The target is a galectin-4-like protein from Dendropsophus ebraccatus.

Target sequence: MTAYAPPEPYQAIFKANFAERQKVYIRGTIPESSHGFAVNLINSNTSDVYLHINPNFKRRTVVRNTLQDGKWGQEELDTPFMPFQCGKEFTMEIKNKGDALFVYVNGKILFIFVHRLPFKDIDVLEVTGNCKCTCVQF

Starting binder, a nanobody numbered sequentially along its chain: QVQLQESGGGLVQAGGSLRLSCAASGSSGNFFRMGWYRQAPGKQREFVAISTVTFTNYAGSVKGRFTISRDNAKNTVYLQMNSLEPEDTAVYYCNVVTMSDSYWGQGTQVTVSA

Every structure and binding outcome described here is a computational prediction, not a measurement.

Trial 1. What does p.Ser102Glu, in the binder's CDR3, do to the starting design?

Prediction: The mutation is computed to be neutral, so the starting design remains the incumbent, the best design so far. Binder Ser102 hydrogen-bonds to the backbone of target Gly70, whereas glutamate bonds to the backbone of target Trp72 and rests against target Lys71. Binder Asn95 picks up a bond to Gly70, suggesting an even exchange.

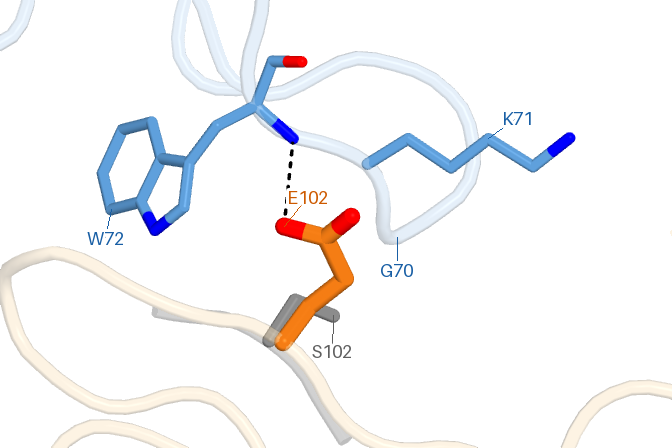
Binder p.Ser102Glu, with the old side chain gray, the new one orange, and target Gly70, Lys71 and Trp72 blue. The close-ups each come from a single predicted structure, whose polar contacts are dashed; the text goes by what most predictions agree on, which may be fewer bonds.

Trial 2. How does the binder fare with p.Arg33Gln + p.Phe55Arg, in CDR1 and CDR2?

Prediction: The modelled interaction gets weaker. Binder Arg33 bonds to the backbone of target Ser47 and lies against target Leu67, but the shorter glutamine only grazes them. Binder Arg55 keeps phenylalanine's contacts with target Gln11 and Ile42 and adds a salt bridge to target Glu126. That apparently cannot offset the losses, which include binder Asn57's hydrogen bonds.

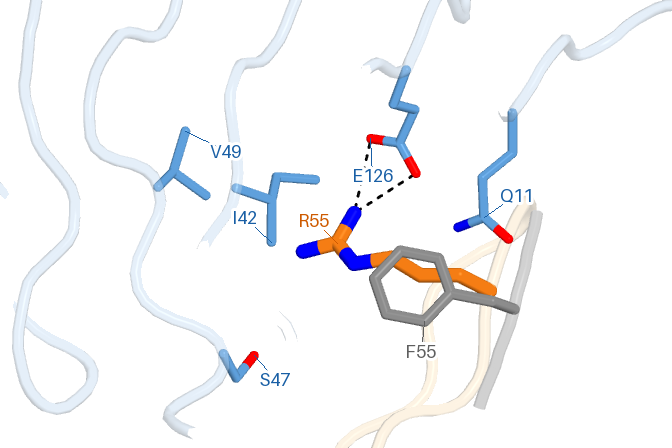
Binder p.Phe55Arg with target Gln11, Ile42 and Glu126.

Trial 3. What follows from p.Asn95Met, at the start of CDR3?

Prediction: It is predicted to weaken binding greatly. Binder Asn95 only brushes target Gly70, yet the methionine variant cannot be placed reliably on the target. So faint a contact does not explain the loss.

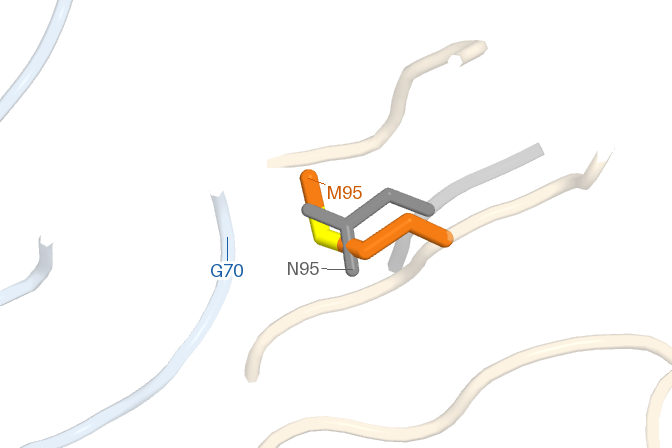
Binder p.Asn95Met with target Gly70.

Trial 4. What is the effect of p.Arg33Phe + p.Phe55Leu, in CDR1 and CDR2?

Prediction: The pair is strongly disfavored by the calculation, and no dependable complex emerges. Phenylalanine cannot reproduce binder Arg33's hydrogen bond to target Ser47, and leucine at 55 offers target Gln11 and Ile42 less surface. Either change could be responsible.

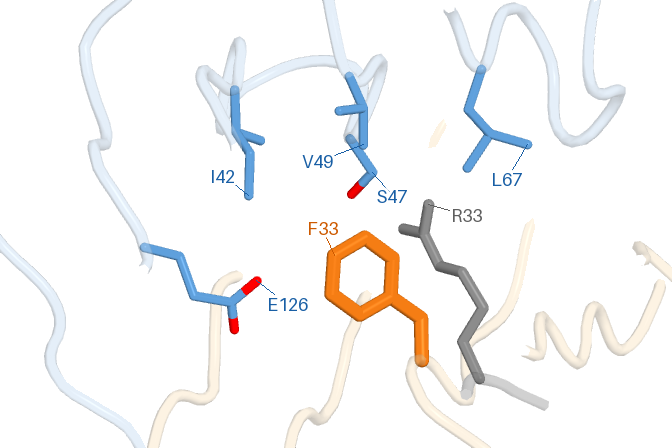
Binder p.Arg33Phe with target Ser47, Leu67 and Glu126.

Trial 5. Does p.Thr52Pro, in CDR2, make a difference?

Prediction: Modelled binding is essentially unchanged. The hydroxyl of binder Thr52 bonds to target Glu126, while proline makes no lasting contact with the target. That hydrogen bond therefore seems dispensable.

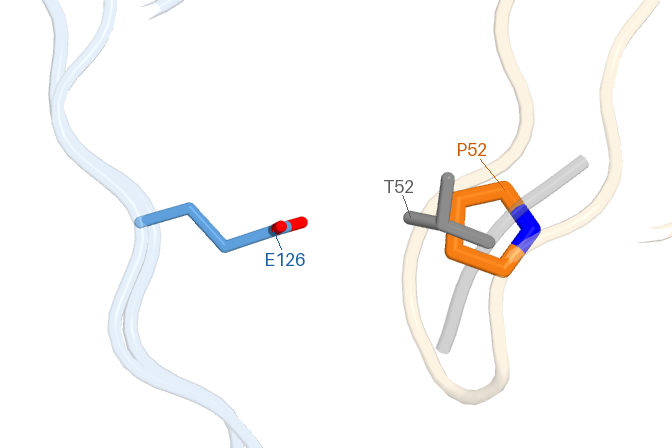
Binder p.Thr52Pro with target Glu126.

Trial 6. What happens when p.Ser100Tyr puts an aromatic ring in CDR3?

Prediction: The mutation is predicted to be deleterious. Binder Ser100 hardly reaches target Trp72, whereas tyrosine lies against target Arg59. The contacts leave the decline unexplained, but show that added packing need not help.

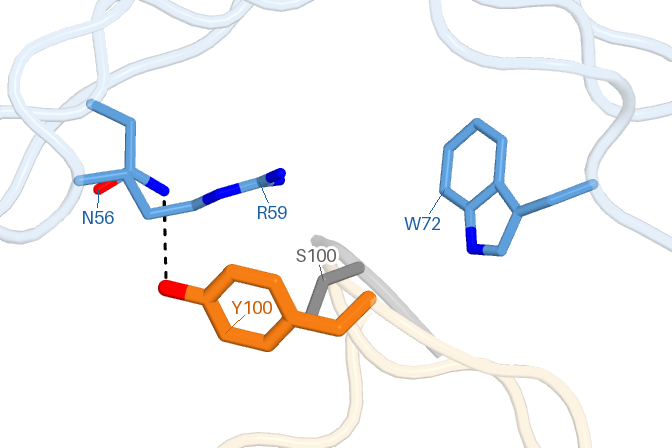
Binder p.Ser100Tyr with target Asn56, Arg59 and Trp72.

Trial 7. How does p.Val53Leu, in CDR2, compare with the incumbent?

Prediction: The calculation has no clear preference. Binder Val53 sits against target Pro9, and leucine only skims target Pro9 and Thr128. A longer hydrophobic side chain appears to add nothing here.

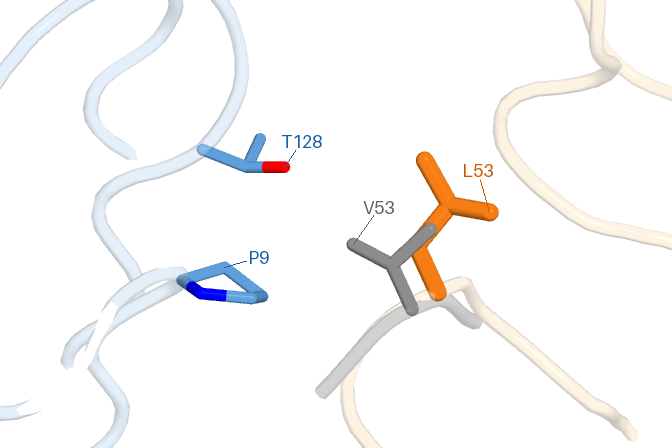
Binder p.Val53Leu with target Pro9 and Thr128.

Trial 8. What does p.Asn95His do at the base of CDR3?

Prediction: It is computed to be highly unfavorable. Binder Asn95 has only marginal contact with target Gly70, but with histidine the binder's placement becomes uncertain. Since methionine behaves similarly, larger side chains may fit poorly here.

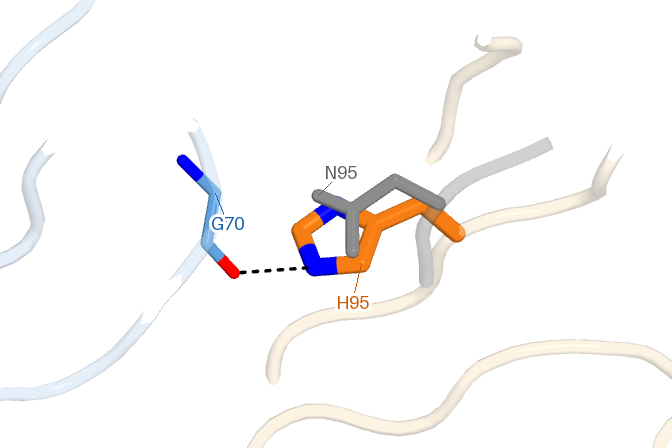
Binder p.Asn95His with target Gly70.

Trial 9. What comes of p.Phe32Ile, in CDR1?

Prediction: The mutation is predicted to be neutral. Binder Phe32 leans on target Trp72, which isoleucine scarcely reaches. Meanwhile, binder Asn95 gains a hydrogen bond to the backbone of target Gly70, perhaps compensating for the reduced packing.

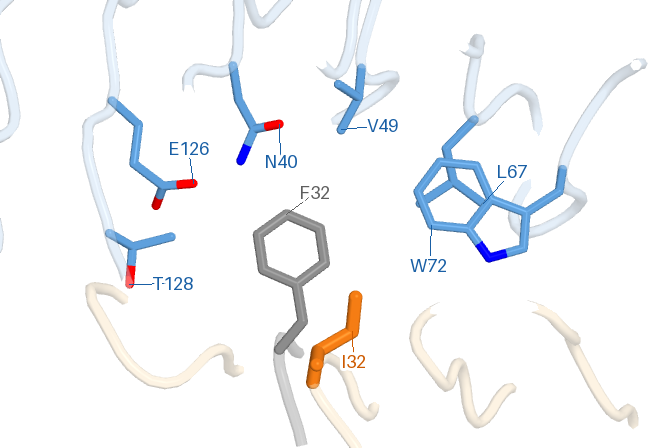
Binder p.Phe32Ile with target Leu67, Trp72 and Thr128.

Trial 10. How does p.Val53Thr + p.Met99Phe, in CDR2 and CDR3, affect the design?

Prediction: The pair is predicted to strengthen binding, and both mutations enter the incumbent. At binder position 53, valine's contact with target Pro9 gives way to a hydrogen bond from threonine to target Thr128. Binder Met99 meets target Ala38, whereas phenylalanine spreads across target Phe37, Ala38, His52, Asn54 and Thr128. A flat ring plausibly suits this partly aromatic patch, though neither mutation is tested alone.

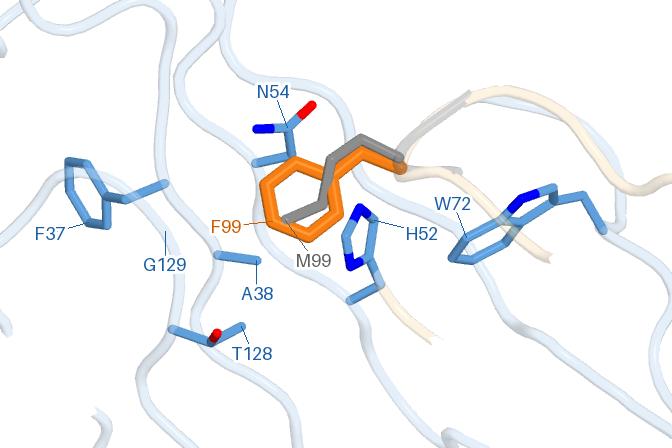
Binder p.Met99Phe with target Phe37, Ala38, His52, Asn54 and Thr128.

Trial 11. What does p.Thr98Ile, in CDR3, do to this incumbent?

Prediction: The modelled interaction gets much weaker, with no trustworthy binding geometry. Binder Thr98 bonds to target Trp72 through its backbone, which isoleucine also has, so the contact alone is no explanation. The threonine side chain may help shape the loop.

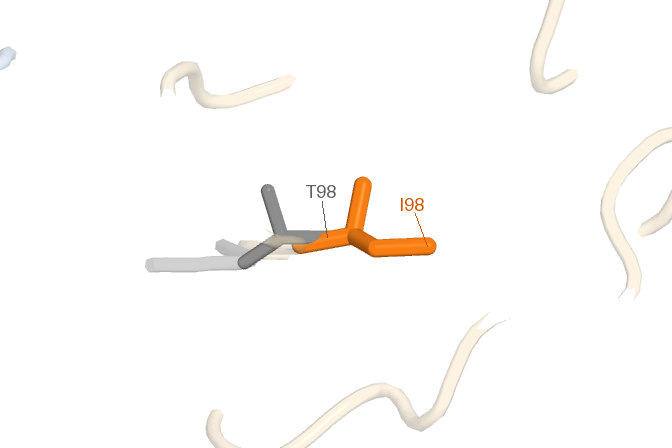
Binder p.Thr98Ile laid onto the earlier design's pose, with no target residue near enough to draw.

Trial 12. What results from enlarging CDR3 side chains with p.Val97Leu + p.Phe99Trp?

Prediction: Together they are predicted to be severely deleterious. Binder Leu97 retains valine's contact with target Leu67 but loses target Trp72. Binder Trp99 keeps target Phe37, Ala38 and His52, while trading Asn54 and Thr128 for Gly129. Binder Phe32 also parts from target Thr128. Extra bulk at either site may spoil the fit.

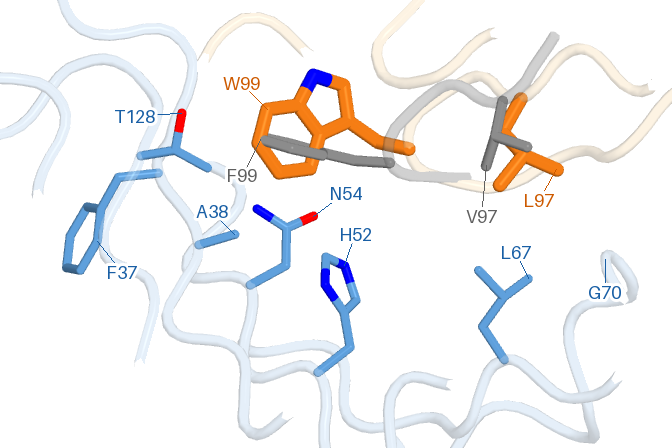
Binder p.Val97Leu + p.Phe99Trp with target Phe37, Ala38, His52 and Leu67.

Trial 13. How does CDR3 respond to p.Thr98Ser + p.Phe99Lys?

Prediction: The calculation heavily disfavors the pair and finds no convincing pose. Lysine replaces the binder ring that covers the patch around target Phe37 with a flexible, charged chain. Serine removes a methyl group from binder Thr98, whose backbone bonds to target Trp72. Their effects cannot be separated.

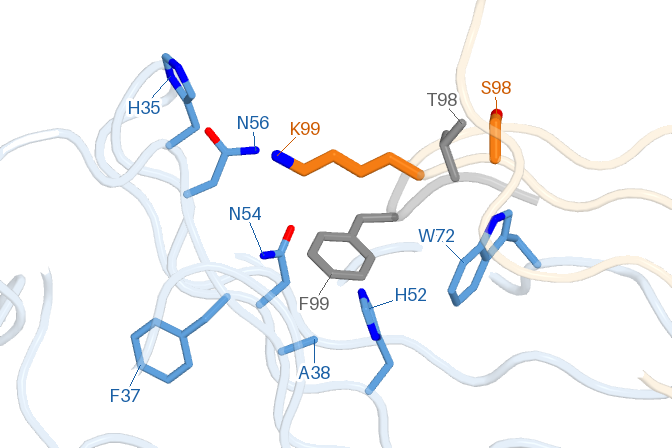
Binder p.Thr98Ser + p.Phe99Lys with target Phe37, His52 and Trp72.

Trial 14. What about p.Phe55Ile + p.Asn95Asp, in CDR2 and CDR3?

Prediction: Predicted binding weakens sharply. Binder Ile55 keeps phenylalanine's contact with target Gln11 but loses target Ile42, and binder Asp95 presses more closely on target Gly70 than asparagine does. Binder Phe32 and Thr53 both lose hold of target Thr128. The missing ring or the new charge may unsettle the wider interface.

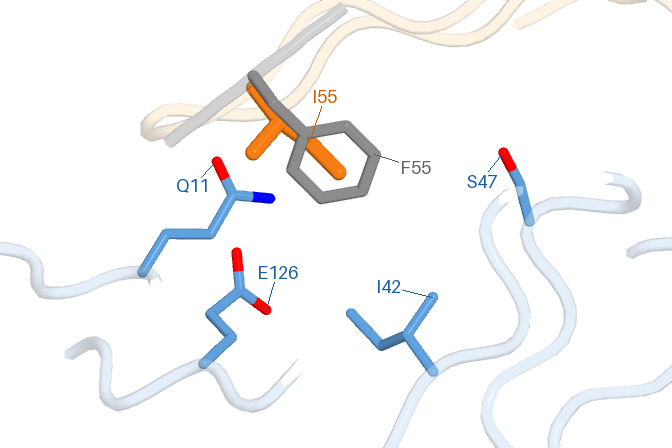
Binder p.Phe55Ile with target Gln11 and Ile42.

Trial 15. What happens when p.Asp101Gly removes a CDR3 side chain?

Prediction: The change is computed to be unfavorable. Binder Asp101 makes only glancing contact with target Trp72, while glycine forms a backbone hydrogen bond to it. The contacts do not account for the result, though glycine's flexibility could make the loop costlier to order.

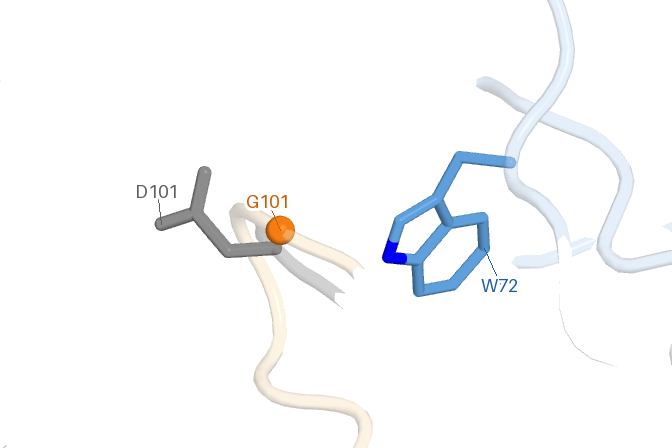
Binder p.Asp101Gly with target Trp72.

Trial 16. Where does p.Asn57Gln + p.Ser102Met, in CDR2 and CDR3, leave the design?

Prediction: The modelled interaction becomes far weaker, and the pose is unreliable. In the incumbent, binder Asn57 hydrogen-bonds to target Ser47 and the Ser44 backbone, and binder Ser102 to the backbone of target Gly70. Glutamine may overshoot its partners and methionine lacks a hydroxyl, although the earlier tolerance of glutamate suggests Ser102 is not essential.

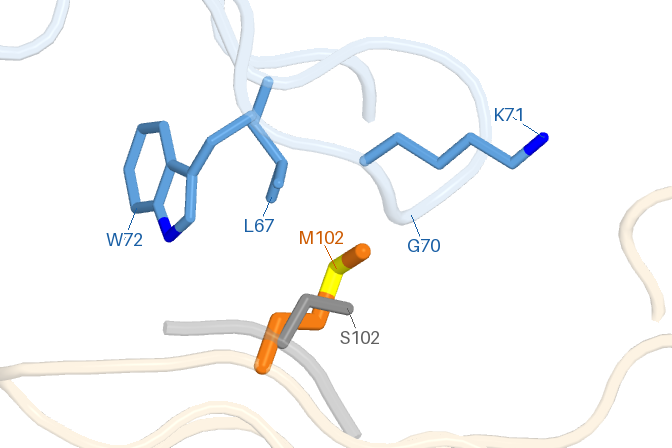
Binder p.Ser102Met laid onto the earlier design's pose, with target Leu67, Gly70, Lys71 and Trp72.

Trial 17. What is the effect of p.Thr52Phe, in CDR2?

Prediction: It is predicted to be beneficial and joins the incumbent. Threonine's hydrogen bond to target Glu126 is replaced by a ring resting on target Gln11 and Val124, and the binder shifts. Binder Phe32 leaves target Trp72 and gains a backbone bond to Gln11. Binder Arg33 exchanges target Leu67 for Ile42 and gains a bond to target Ser47, while binder Tyr37 leaves target Asp69. Since proline drops the Glu126 bond to no effect, the gain probably comes from the new packing and repositioning.

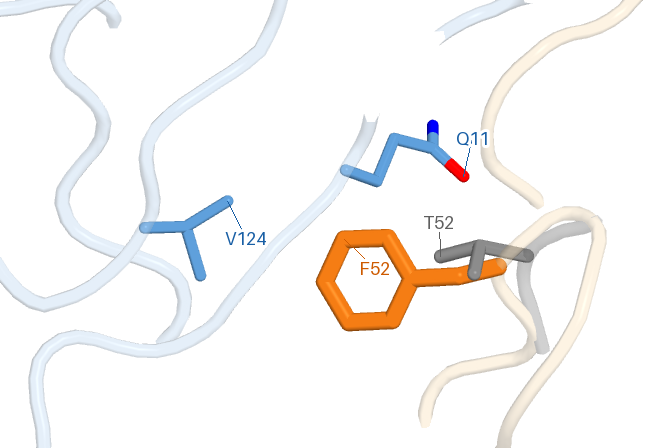
Binder p.Thr52Phe with target Gln11 and Val124, the old binder laid onto the new pose.

Trial 18. How does p.Phe32Leu, in CDR1, fare in this setting?

Prediction: The calculation favors it, and it is carried into the incumbent. Binder Leu32 preserves phenylalanine's contacts with target Pro9 and Thr128 and the backbone bond to target Gln11. It also packs against target Glu126, which loses its salt bridge with binder Arg33. Leucine may fit this surface more closely. The neutral isoleucine differs in branching and is tested before the shift, so shape or context could explain the contrast.

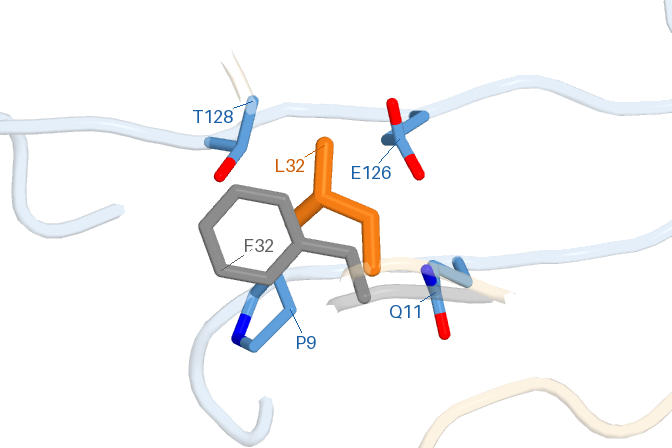
Binder p.Phe32Leu with target Pro9, Gln11, Glu126 and Thr128.

The best design overall carries p.Phe32Leu + p.Thr52Phe + p.Val53Thr + p.Met99Phe. It is predicted to bind far better than the starting nanobody, with a confidently modelled interface.

Final sequence: QVQLQESGGGLVQAGGSLRLSCAASGSSGNFLRMGWYRQAPGKQREFVAISFTTFTNYAGSVKGRFTISRDNAKNTVYLQMNSLEPEDTAVYYCNVVTFSDSYWGQGTQVTVSA

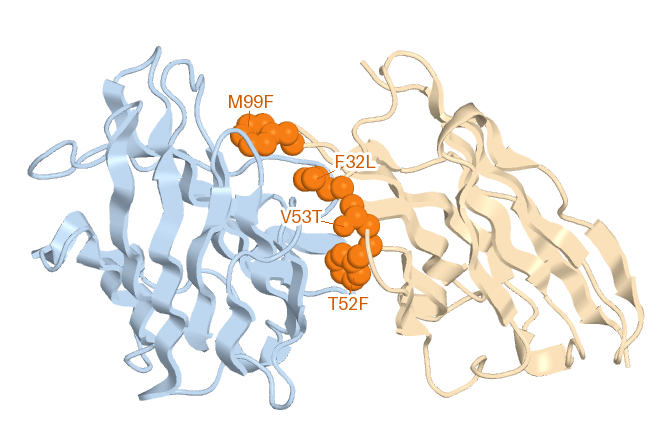
The whole final complex, with the target pale blue, the binder pale orange, and side chains that differ from the start as orange spheres.

Against this target, the predictions favor well-fitted hydrophobic side chains surrounded by hydrogen bonds. In the final pose, binder Phe99 covers target Phe37, Ala38, Thr128 and Gly129. Aromatic binder residues Phe52 and Phe55 both meet target Gln11, reaching target Val124 and Ile13 respectively. The binder's aliphatic Leu32 and small, polar Thr53 rest on target Pro9 and hydrogen-bond to Gln11. The benefit of Thr53 and Phe99 is seen only as a pair.

Polar binder residues complete the modelled interface: Arg33 and Asn95 bond to target Ser47, and Ser100 and Asp101 to target Trp72. From the binder's framework, Tyr37 bonds to the backbone of target Ser44, and Arg45 forms a salt bridge with target Asp69.

The predictions disfavor methionine or histidine at binder position 95, isoleucine at 98, tyrosine at 100 and glycine at 101. Paired mutations also caution, less specifically, against replacing binder Arg33, Phe55 or Asn57, enlarging Val97, or putting tryptophan or lysine at 99. All these warnings come from before the pose shifts. On that evidence, the calculation favors phenylalanine at 99 with the rest of CDR3 left as it is.